# A helical minibinder against the Thoeris protein ThsB

The surface covered on the TIR-like domain of bacterial ThsB has several parts. A helical stretch is rich in charged side chains, a neighbouring ridge presents arginine and glutamine, and a strand and loop expose backbone and a tyrosine ring. The binder, a chain of 93 residues, lays three helices across them.

Target sequence: MARRVFFSFHYEEDINRSMTVRNSWVTRGKEAAGFIDKAEFEKVKRNGENAVYKWIDKQLEGTSVTVVLIGKETLNRQFVQYEIRKSIERGNAIIGIYIHNIRDVRTQRTSVKGNSHTVIGYYNDCTPMYFDSICDGLYDYSEDYGYYNLGSWIEKAAQKKGK

Starting binder: DEEVIKKMFKALRALIRQLKAAKKELREIYRAADEDEDSAARYAREDKVDDKIFKLRQKIYSFSADFAQYLRENGSSSRDMSRLRRLMREAFY

Co-folded model of the target and the binder:
Amino acid sequence: MARRVFFSFHYEEDINRSMTVRNSWVTRGKEAAGFIDKAEFEKVKRNGENAVYKWIDKQLEGTSVTVVLIGKETLNRQFVQYEIRKSIERGNAIIGIYIHNIRDVRTQRTSVKGNSHTVIGYYNDCTPMYFDSICDGLYDYSEDYGYYNLGSWIEKAAQKKGK
Amino acid sequence: DEEVIKKMFKALRALIRQLKAAKKELREIYRAADEDEDSAARYAREDKVDDKIFKLRQKIYSFSADFAQYLRENGSSSRDMSRLRRLMREAFY
Repeated sequence: MARRVFFSFHYEEDINRSMTVRNSWVTRGKEAAGFIDKAEFEKVKRNGENAVYKWIDKQLEGTSVTVVLIGKETLNRQFVQYEIRKSIERGNAIIGIYIHNIRDVRTQRTSVKGNSHTVIGYYNDCTPMYFDSICDGLYDYSEDYGYYNLGSWIEKAAQKKGK
Repeated sequence: DEEVIKKMFKALRALIRQLKAAKKELREIYRAADEDEDSAARYAREDKVDDKIFKLRQKIYSFSADFAQYLRENGSSSRDMSRLRRLMREAFY
């Protein structure tokens, strides 16, 4: 019943900004995937990158929309690129939301806008796949009133993908 | 021509070897992350190596796009395109 959304983000840099977005989503009775506490994530990483890939695959199960929370280095991170590729493969709707202007509740600081024109894969003819070309919507959480509009962004993208 | 294609595959494989070495370096950082007391320094090392991986992937993608165009323009076999695609899969995963 409730829409299940996978949130993709750069953990170390953006976990607190990402929790701000996640909390607004789940407060409305919706489901979020892709979050893990720090100690648990370190345990998964110690088992190698394949363990992280398996964890991501599991978190993606039952999701219909992937929201990439774009910080400074988000689209450059290998696990984020994997999450985007797997989201494409499963037919999820994919949106990008810039979060650099969300104040980190712990450090009280904002960050720097990331580059959505980043290669995140390739087509069968080996031409590059850019995130801003494949996403179903691209927004700024702060400038586009994400607290109020997140739900509509997600539902619009899901509707475009027949989800 | 066959000699150009051979050299291009050799160059691509060299880039992929560098990528695999960087990924191994990152795995070693992860494996050594026992209850590490300075997690900020470890995360900085992880991000530095992840940046290296990203830059190598960008080089591989750019090189592979040029290589694929060369193959299309010079009437290469479907075997060469299949080899290129296989190497691209290795680089991405």

In the starting model, the binder's first helix lies near target K45 and E49. Its second runs from target K38 past R77 to Y122, and its third meets target Y122 to C126. All structures and binding outcomes described here are computed, not measured. Each trial is compared with the running best, initially the starting binder, and mutations are always in the binder.

## Trial 1: D to N at position 47

When D to N at position 47 is introduced into the running best, predicted binding is left essentially unchanged. In the second helix, the aspartate forms a hydrogen bond with target H10 and a salt bridge with target R77. Neutral asparagine keeps only a backbone hydrogen bond to R77. Binder D50 takes up a salt bridge with that arginine, which may compensate. The mutation is not kept.

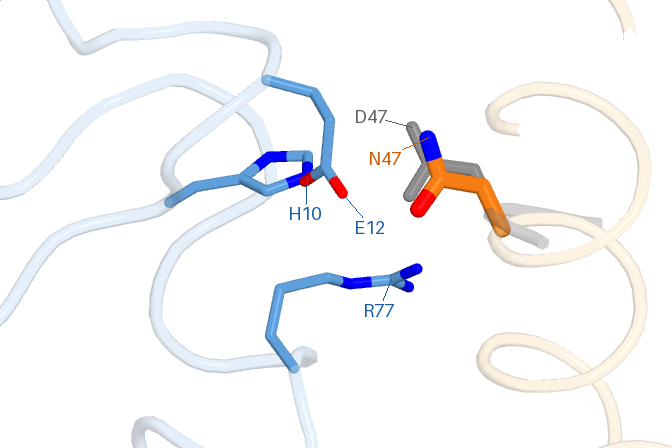
D to N at position 47 near target H10, E12 and R77, with the old side chain gray, the new one orange and target residues blue. Here and below, any dashes link polar atoms that lie close in one sampled model; the description keeps to bonds found in a majority of the models.

## Trial 2: K to H at position 23

Should K to H at position 23 be adopted, the target is expected to be held more tightly. The lysine, in the first helix, only grazes target E49 and Q78. Histidine rests against E49 and forms a hydrogen bond with it. A compact ring probably holds its donor in place better than a flexible lysine does. H23 enters the running best.

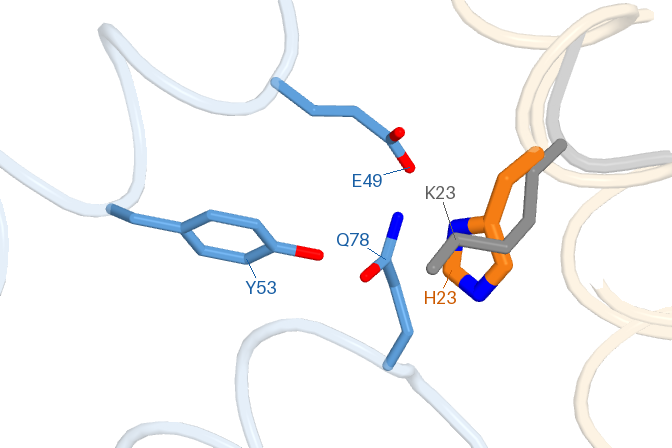
K to H at position 23, with target E49, Y53 and Q78.

## Trial 3: Y to L at position 30

Following Y to L at position 30, the binder is predicted to bind as strongly as before. The tyrosine, in the first helix, covers target K45, G48, E49 and F79. Leucine no longer reaches F79 but retains the rest, suggesting that a smaller nonpolar group is enough here. Tyrosine stays in the running best.

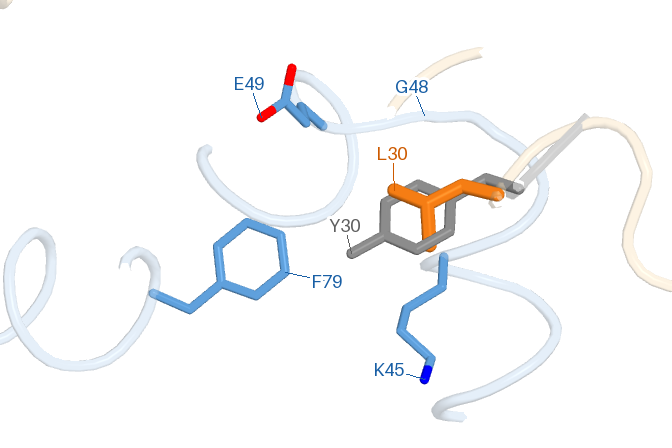
Y to L at position 30, with target K45, G48, E49 and F79.

## Trial 4: L to S at position 26

The binder is altered by L to S at position 26. Its predicted grip is thereby loosened. Leucine lies against target E49 from the first helix, whereas the small serine forms hydrogen bonds with target E49 and Q78. Meanwhile, binder H23 loses its close packing with E49 and binder R27 its salt bridge. The new bonds, which must compete with water, apparently cannot make up for the lost bulk. Leucine stays.

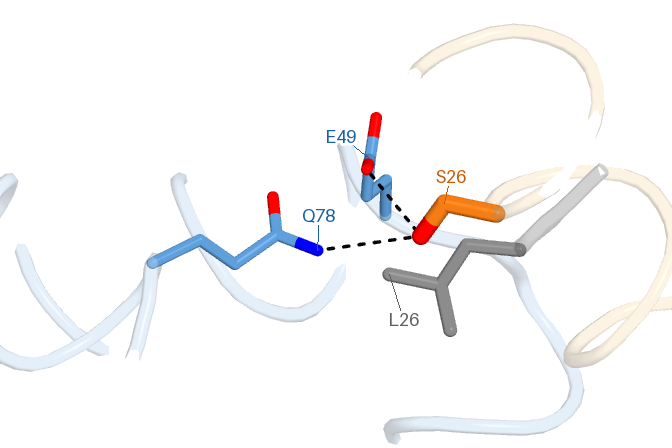
L to S at position 26, with target E49 and Q78.

## Trial 5: Mutations at positions 30, 47, 61 and 89

When Y to H at position 30, D to P at position 47, Y to T at position 61 and R to K at position 89 are introduced together, predicted binding is greatly weakened. No reliable arrangement of the complex emerges. Proline may distort the second helix, and threonine lacks the ring that binder Y61 lays across target V119, G121 and Y122. No single cause can be isolated, and the set is discarded.

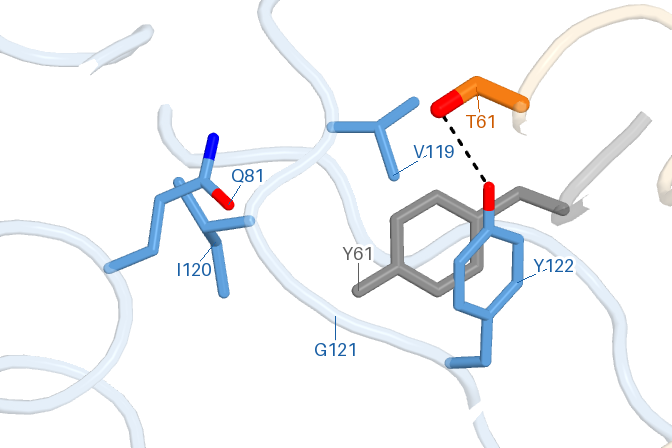
Y to T at position 61, with target Q81 and V119 to Y122.

## Trial 6: L to M at position 26

Should L to M at position 26 be adopted, the target is expected to be held about equally tightly. Methionine leans on target E49 much as leucine does. Together with the serine result, this suggests that enough bulk matters more here than exact shape. The running best is unchanged.

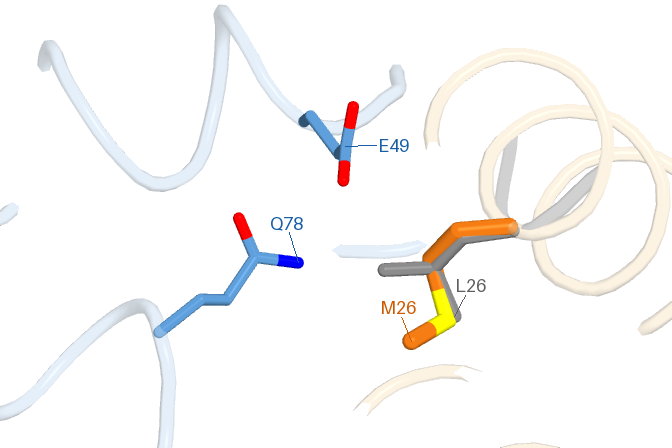
L to M at position 26, with target E49 and Q78.

## Trial 7: Mutations at positions 26, 42, 61 and 72

Following L to M at position 26, R to K at position 42, Y to R at position 61 and R to E at position 72, the binder is predicted to bind far more weakly. Its placement becomes too uncertain to assign contacts. Methionine alone is tolerated, and lysine preserves the charge facing target E42. Suspicion therefore falls on the lost ring at position 61, and on position 72, where glutamate cannot replace arginine's hydrogen bond to the backbone of target D125. None is kept.

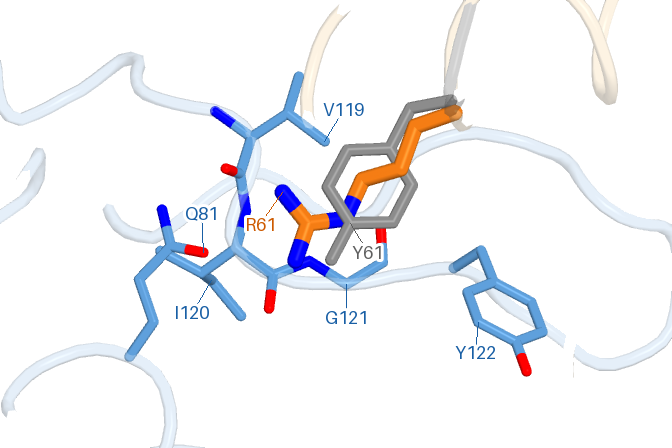
Y to R at position 61, laid onto the earlier design's pose, with target Q81 and V119 to Y122.

## Trial 8: Mutations at positions 26, 39, 55 and 57

The binder is altered by L to R at position 26, S to E at position 39, K to A at position 55 and R to Q at position 57. Its predicted grip stays about as it was. Binder R26 stretches along target E49, Q78 and F79 and forms a salt bridge with E49, while binder R27 loses its own, so one arginine seems to replace the other.

Binder E39 pairs with target K38 but also approaches the like charge of target E42. Position 57 switches its hydrogen bond from target Q81 to Q78, and position 55 has no lasting contact in either form. The set is not adopted.

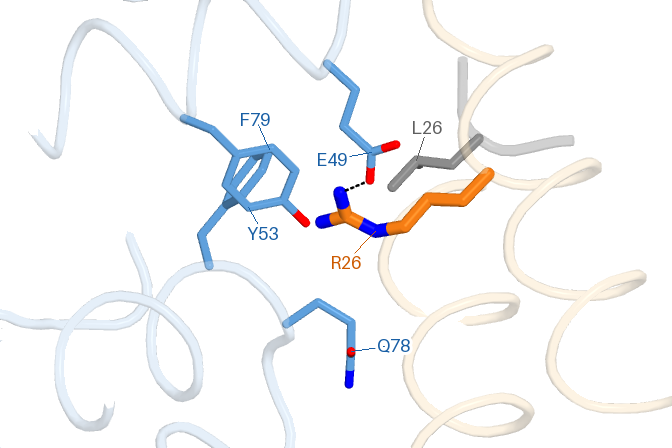
L to R at position 26, with target E49, Y53, Q78 and F79.

## Trial 9: Mutations at positions 30, 43, 50 and 88

When Y to E at position 30, Y to N at position 43, D to Y at position 50 and M to Y at position 88 are introduced, predicted binding is greatly weakened. The model finds no dependable way to seat the binder. Glutamate would bring negative charge near target E49, and asparagine removes a ring lying against target E12, K38 and E42. The new tyrosines might crowd target R77 and Q78 at position 50, and target Y122 at position 88. Any of these could contribute, and all are dropped.

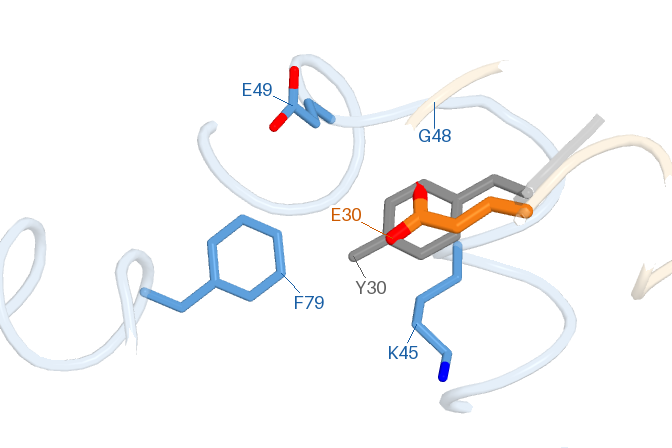
Y to E at position 30, laid onto the earlier design's pose, with target K45, G48, E49 and F79.

## Trial 10: S to E at position 39

Should S to E at position 39 be adopted alone, the target is expected to be held about equally tightly. In the second helix, a hydrogen bond to target K38 becomes a salt bridge, while binder Y43 loses its hydrogen bond to target E12. The charge pair may gain little because both partners give up favorable contact with water. Serine stays.

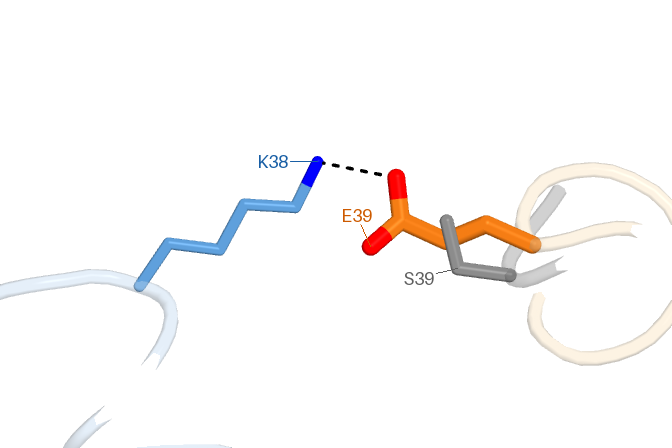
S to E at position 39, with target K38.

## Trial 11: Mutations at positions 47, 51, 85 and 93

Following D to A at position 47, D to G at position 51, R to K at position 85 and Y to F at position 93, the binder is predicted to bind about as strongly as before. Both aspartates surrender their salt bridges to target R77, although removing binder D51 also relieves a like-charge approach to target E73. Binder K85 forms a hydrogen bond with the backbone of target N124, and binder F93 rests on target R85 as the tyrosine does. These salt bridges appear dispensable in this combination, which is not carried forward.

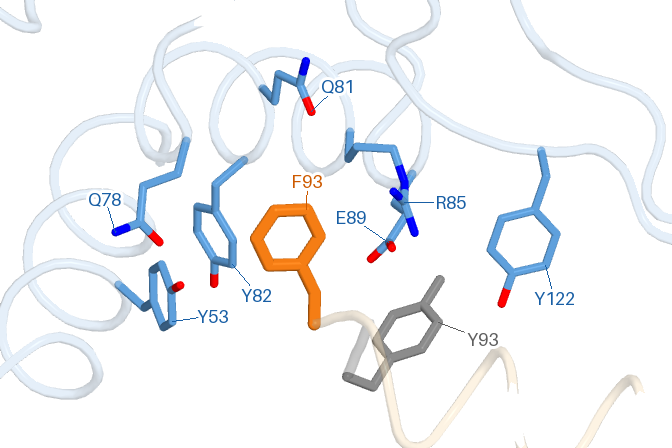
Y to F at position 93, with target residues including Y82, R85 and E89.

## Trial 12: L to R at position 84

The binder is altered by L to R at position 84. Its predicted grip is essentially unchanged. Leucine in the third helix sits against target C126, which arginine only brushes. Binder Q58 and Y61 lose contact with target V119, while binder F54 gains contact with target Q81. The interface seems able to absorb this adjustment, and leucine is retained.

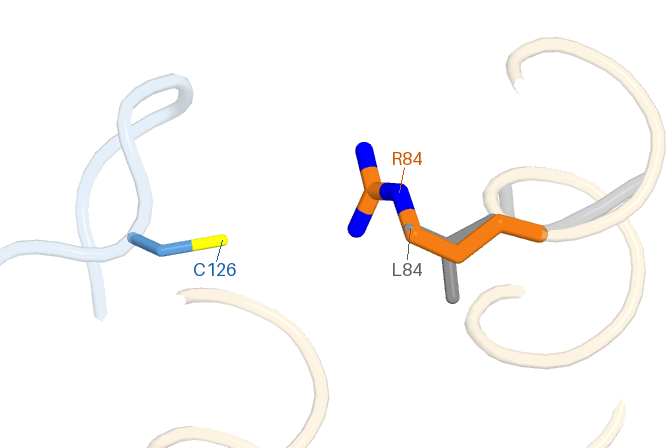
L to R at position 84, with target C126 and the old binder laid onto the new pose.

## Trial 13: E to M at position 46

When E to M at position 46 is introduced into the running best, predicted binding is greatly weakened. The glutamate, in the second helix, forms a salt bridge with target K45 despite lying near target E42. Methionine still touches K45 but cannot balance its charge. Polar links from binder R27, S39 and Y43 also disappear. Each of those is lost in other trials without harm, so the pairing with K45 is the likeliest explanation. Glutamate stays.

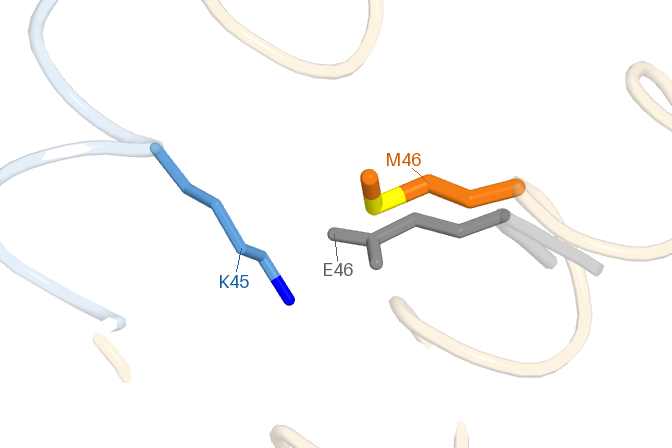
E to M at position 46, with target K45.

## Trial 14: Mutations at positions 43, 47, 50 and 84

Should Y to I at position 43, D to N at position 47, D to N at position 50 and L to M at position 84 be adopted, the target is expected to be held more weakly. Isoleucine still touches target E12 but loses the tyrosine's hydrogen bonds and its reach to target K38 and E42. Binder N47 scarcely meets target R77. Binder N50 stays beside R77 and bonds to target Q78, while binder M84 preserves the contact with target C126.

Asparagine at position 47 is tolerated alone, but neutralizing position 50 as well removes the salt bridge that may have compensated for it. That loss or the missing tyrosine could explain the decline. The set is rejected.

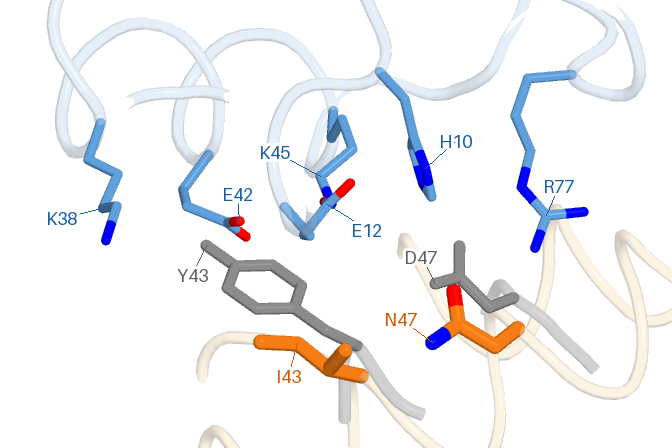
Y to I at position 43 and D to N at position 47, with target H10, E12, K38, E42, K45 and R77.

## Trial 15: S to T at position 39

Following S to T at position 39, the binder is predicted to bind about as strongly as before. Threonine exchanges the hydrogen bond to target K38 for simple packing. Serine, glutamate and threonine fare alike, so this position appears permissive. Serine is retained.

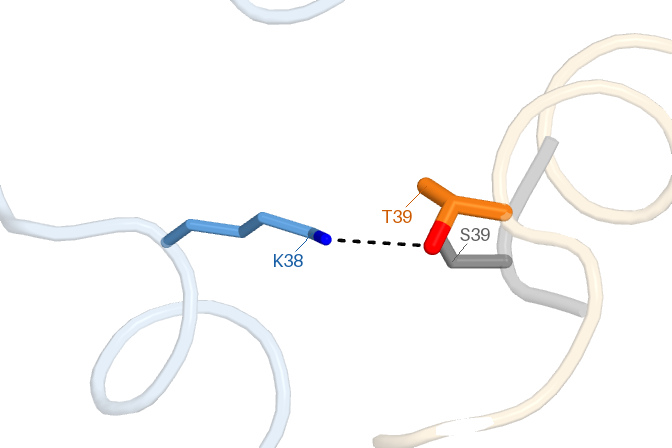
S to T at position 39, with target K38.

## Trial 16: Mutations at positions 27, 30, 31 and 42

The binder is altered by R to D at position 27, Y to L at position 30, R to K at position 31 and R to Q at position 42. Its predicted grip is thereby tightened. Binder D27 trades a salt bridge with target E49 for a hydrogen bond to its backbone, despite their like charges. Binder L30 covers target K45, G48 and E49. Binder K31 settles against target N47 and G48, where the arginine only skims target R46. Binder Q42 gives up the salt bridge to target E42.

The first helix may seat better, since binder L26 now also reaches target Q78, but the contacts do not fully explain the gain. Leucine at position 30 is neutral alone, and the credit belongs to the set, which is carried forward.

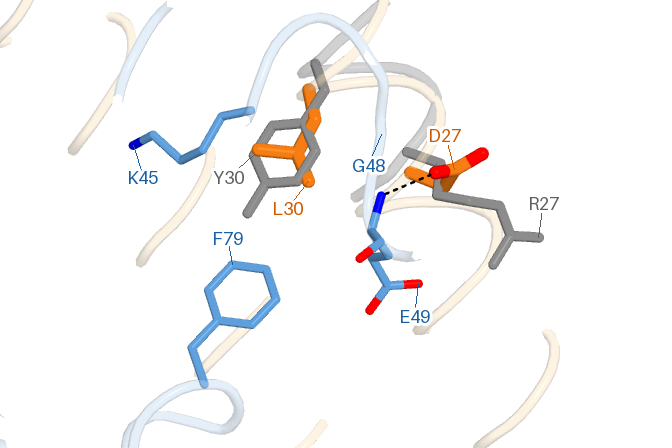
Y to L at position 30 and R to D at position 27, with target K45, G48, E49 and F79.

## What the target wants from a binder

The best design overall combines H23 with D27, L30, K31 and Q42. It is predicted to bind better than the starting binder, with a confidently modelled interface.

Final binder: DEEVIKKMFKALRALIRQLKAAHKELDEILKAADEDEDSAAQYAREDKVDDKIFKLRQKIYSFSADFAQYLRENGSSSRDMSRLRRLMREAFY

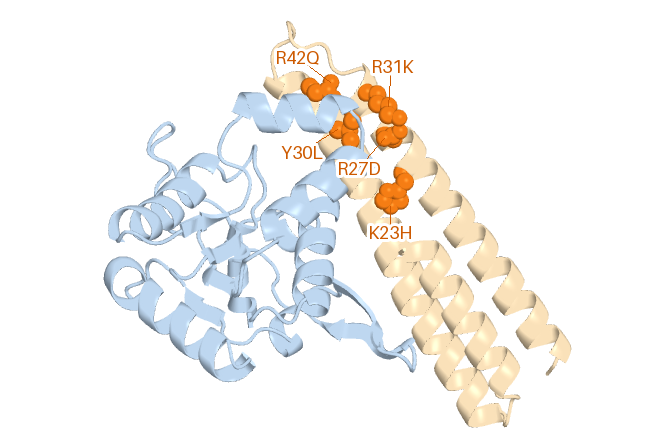
The whole final complex, with the target pale blue, the binder pale orange and side chains that differ from the start as orange spheres.

The predictions most clearly favor glutamate at binder position 46, opposite target K45, and histidine at position 23, against target E49. Around E49 they also favor a sizeable side chain at position 26 and leucine or tyrosine at position 30, with D27, L30, K31 and Q42 supported as a group.

Binder Y43 against target E12 and E42, D50 beside target R77 and Q78, and Y61 across target V119 to Y122 look worth preserving. Every variant that changes them fares worse, though always with other mutations present. Binder positions 39 and 84 allow more freedom, as does position 47, which accepts asparagine or alanine in variants that keep D50.

The predictions argue against shrinking position 26 to serine, replacing the charge at position 46 with a nonpolar group, or assuming that an added salt bridge will help. On this surface, the value of a charge appears to depend on exactly where it sits.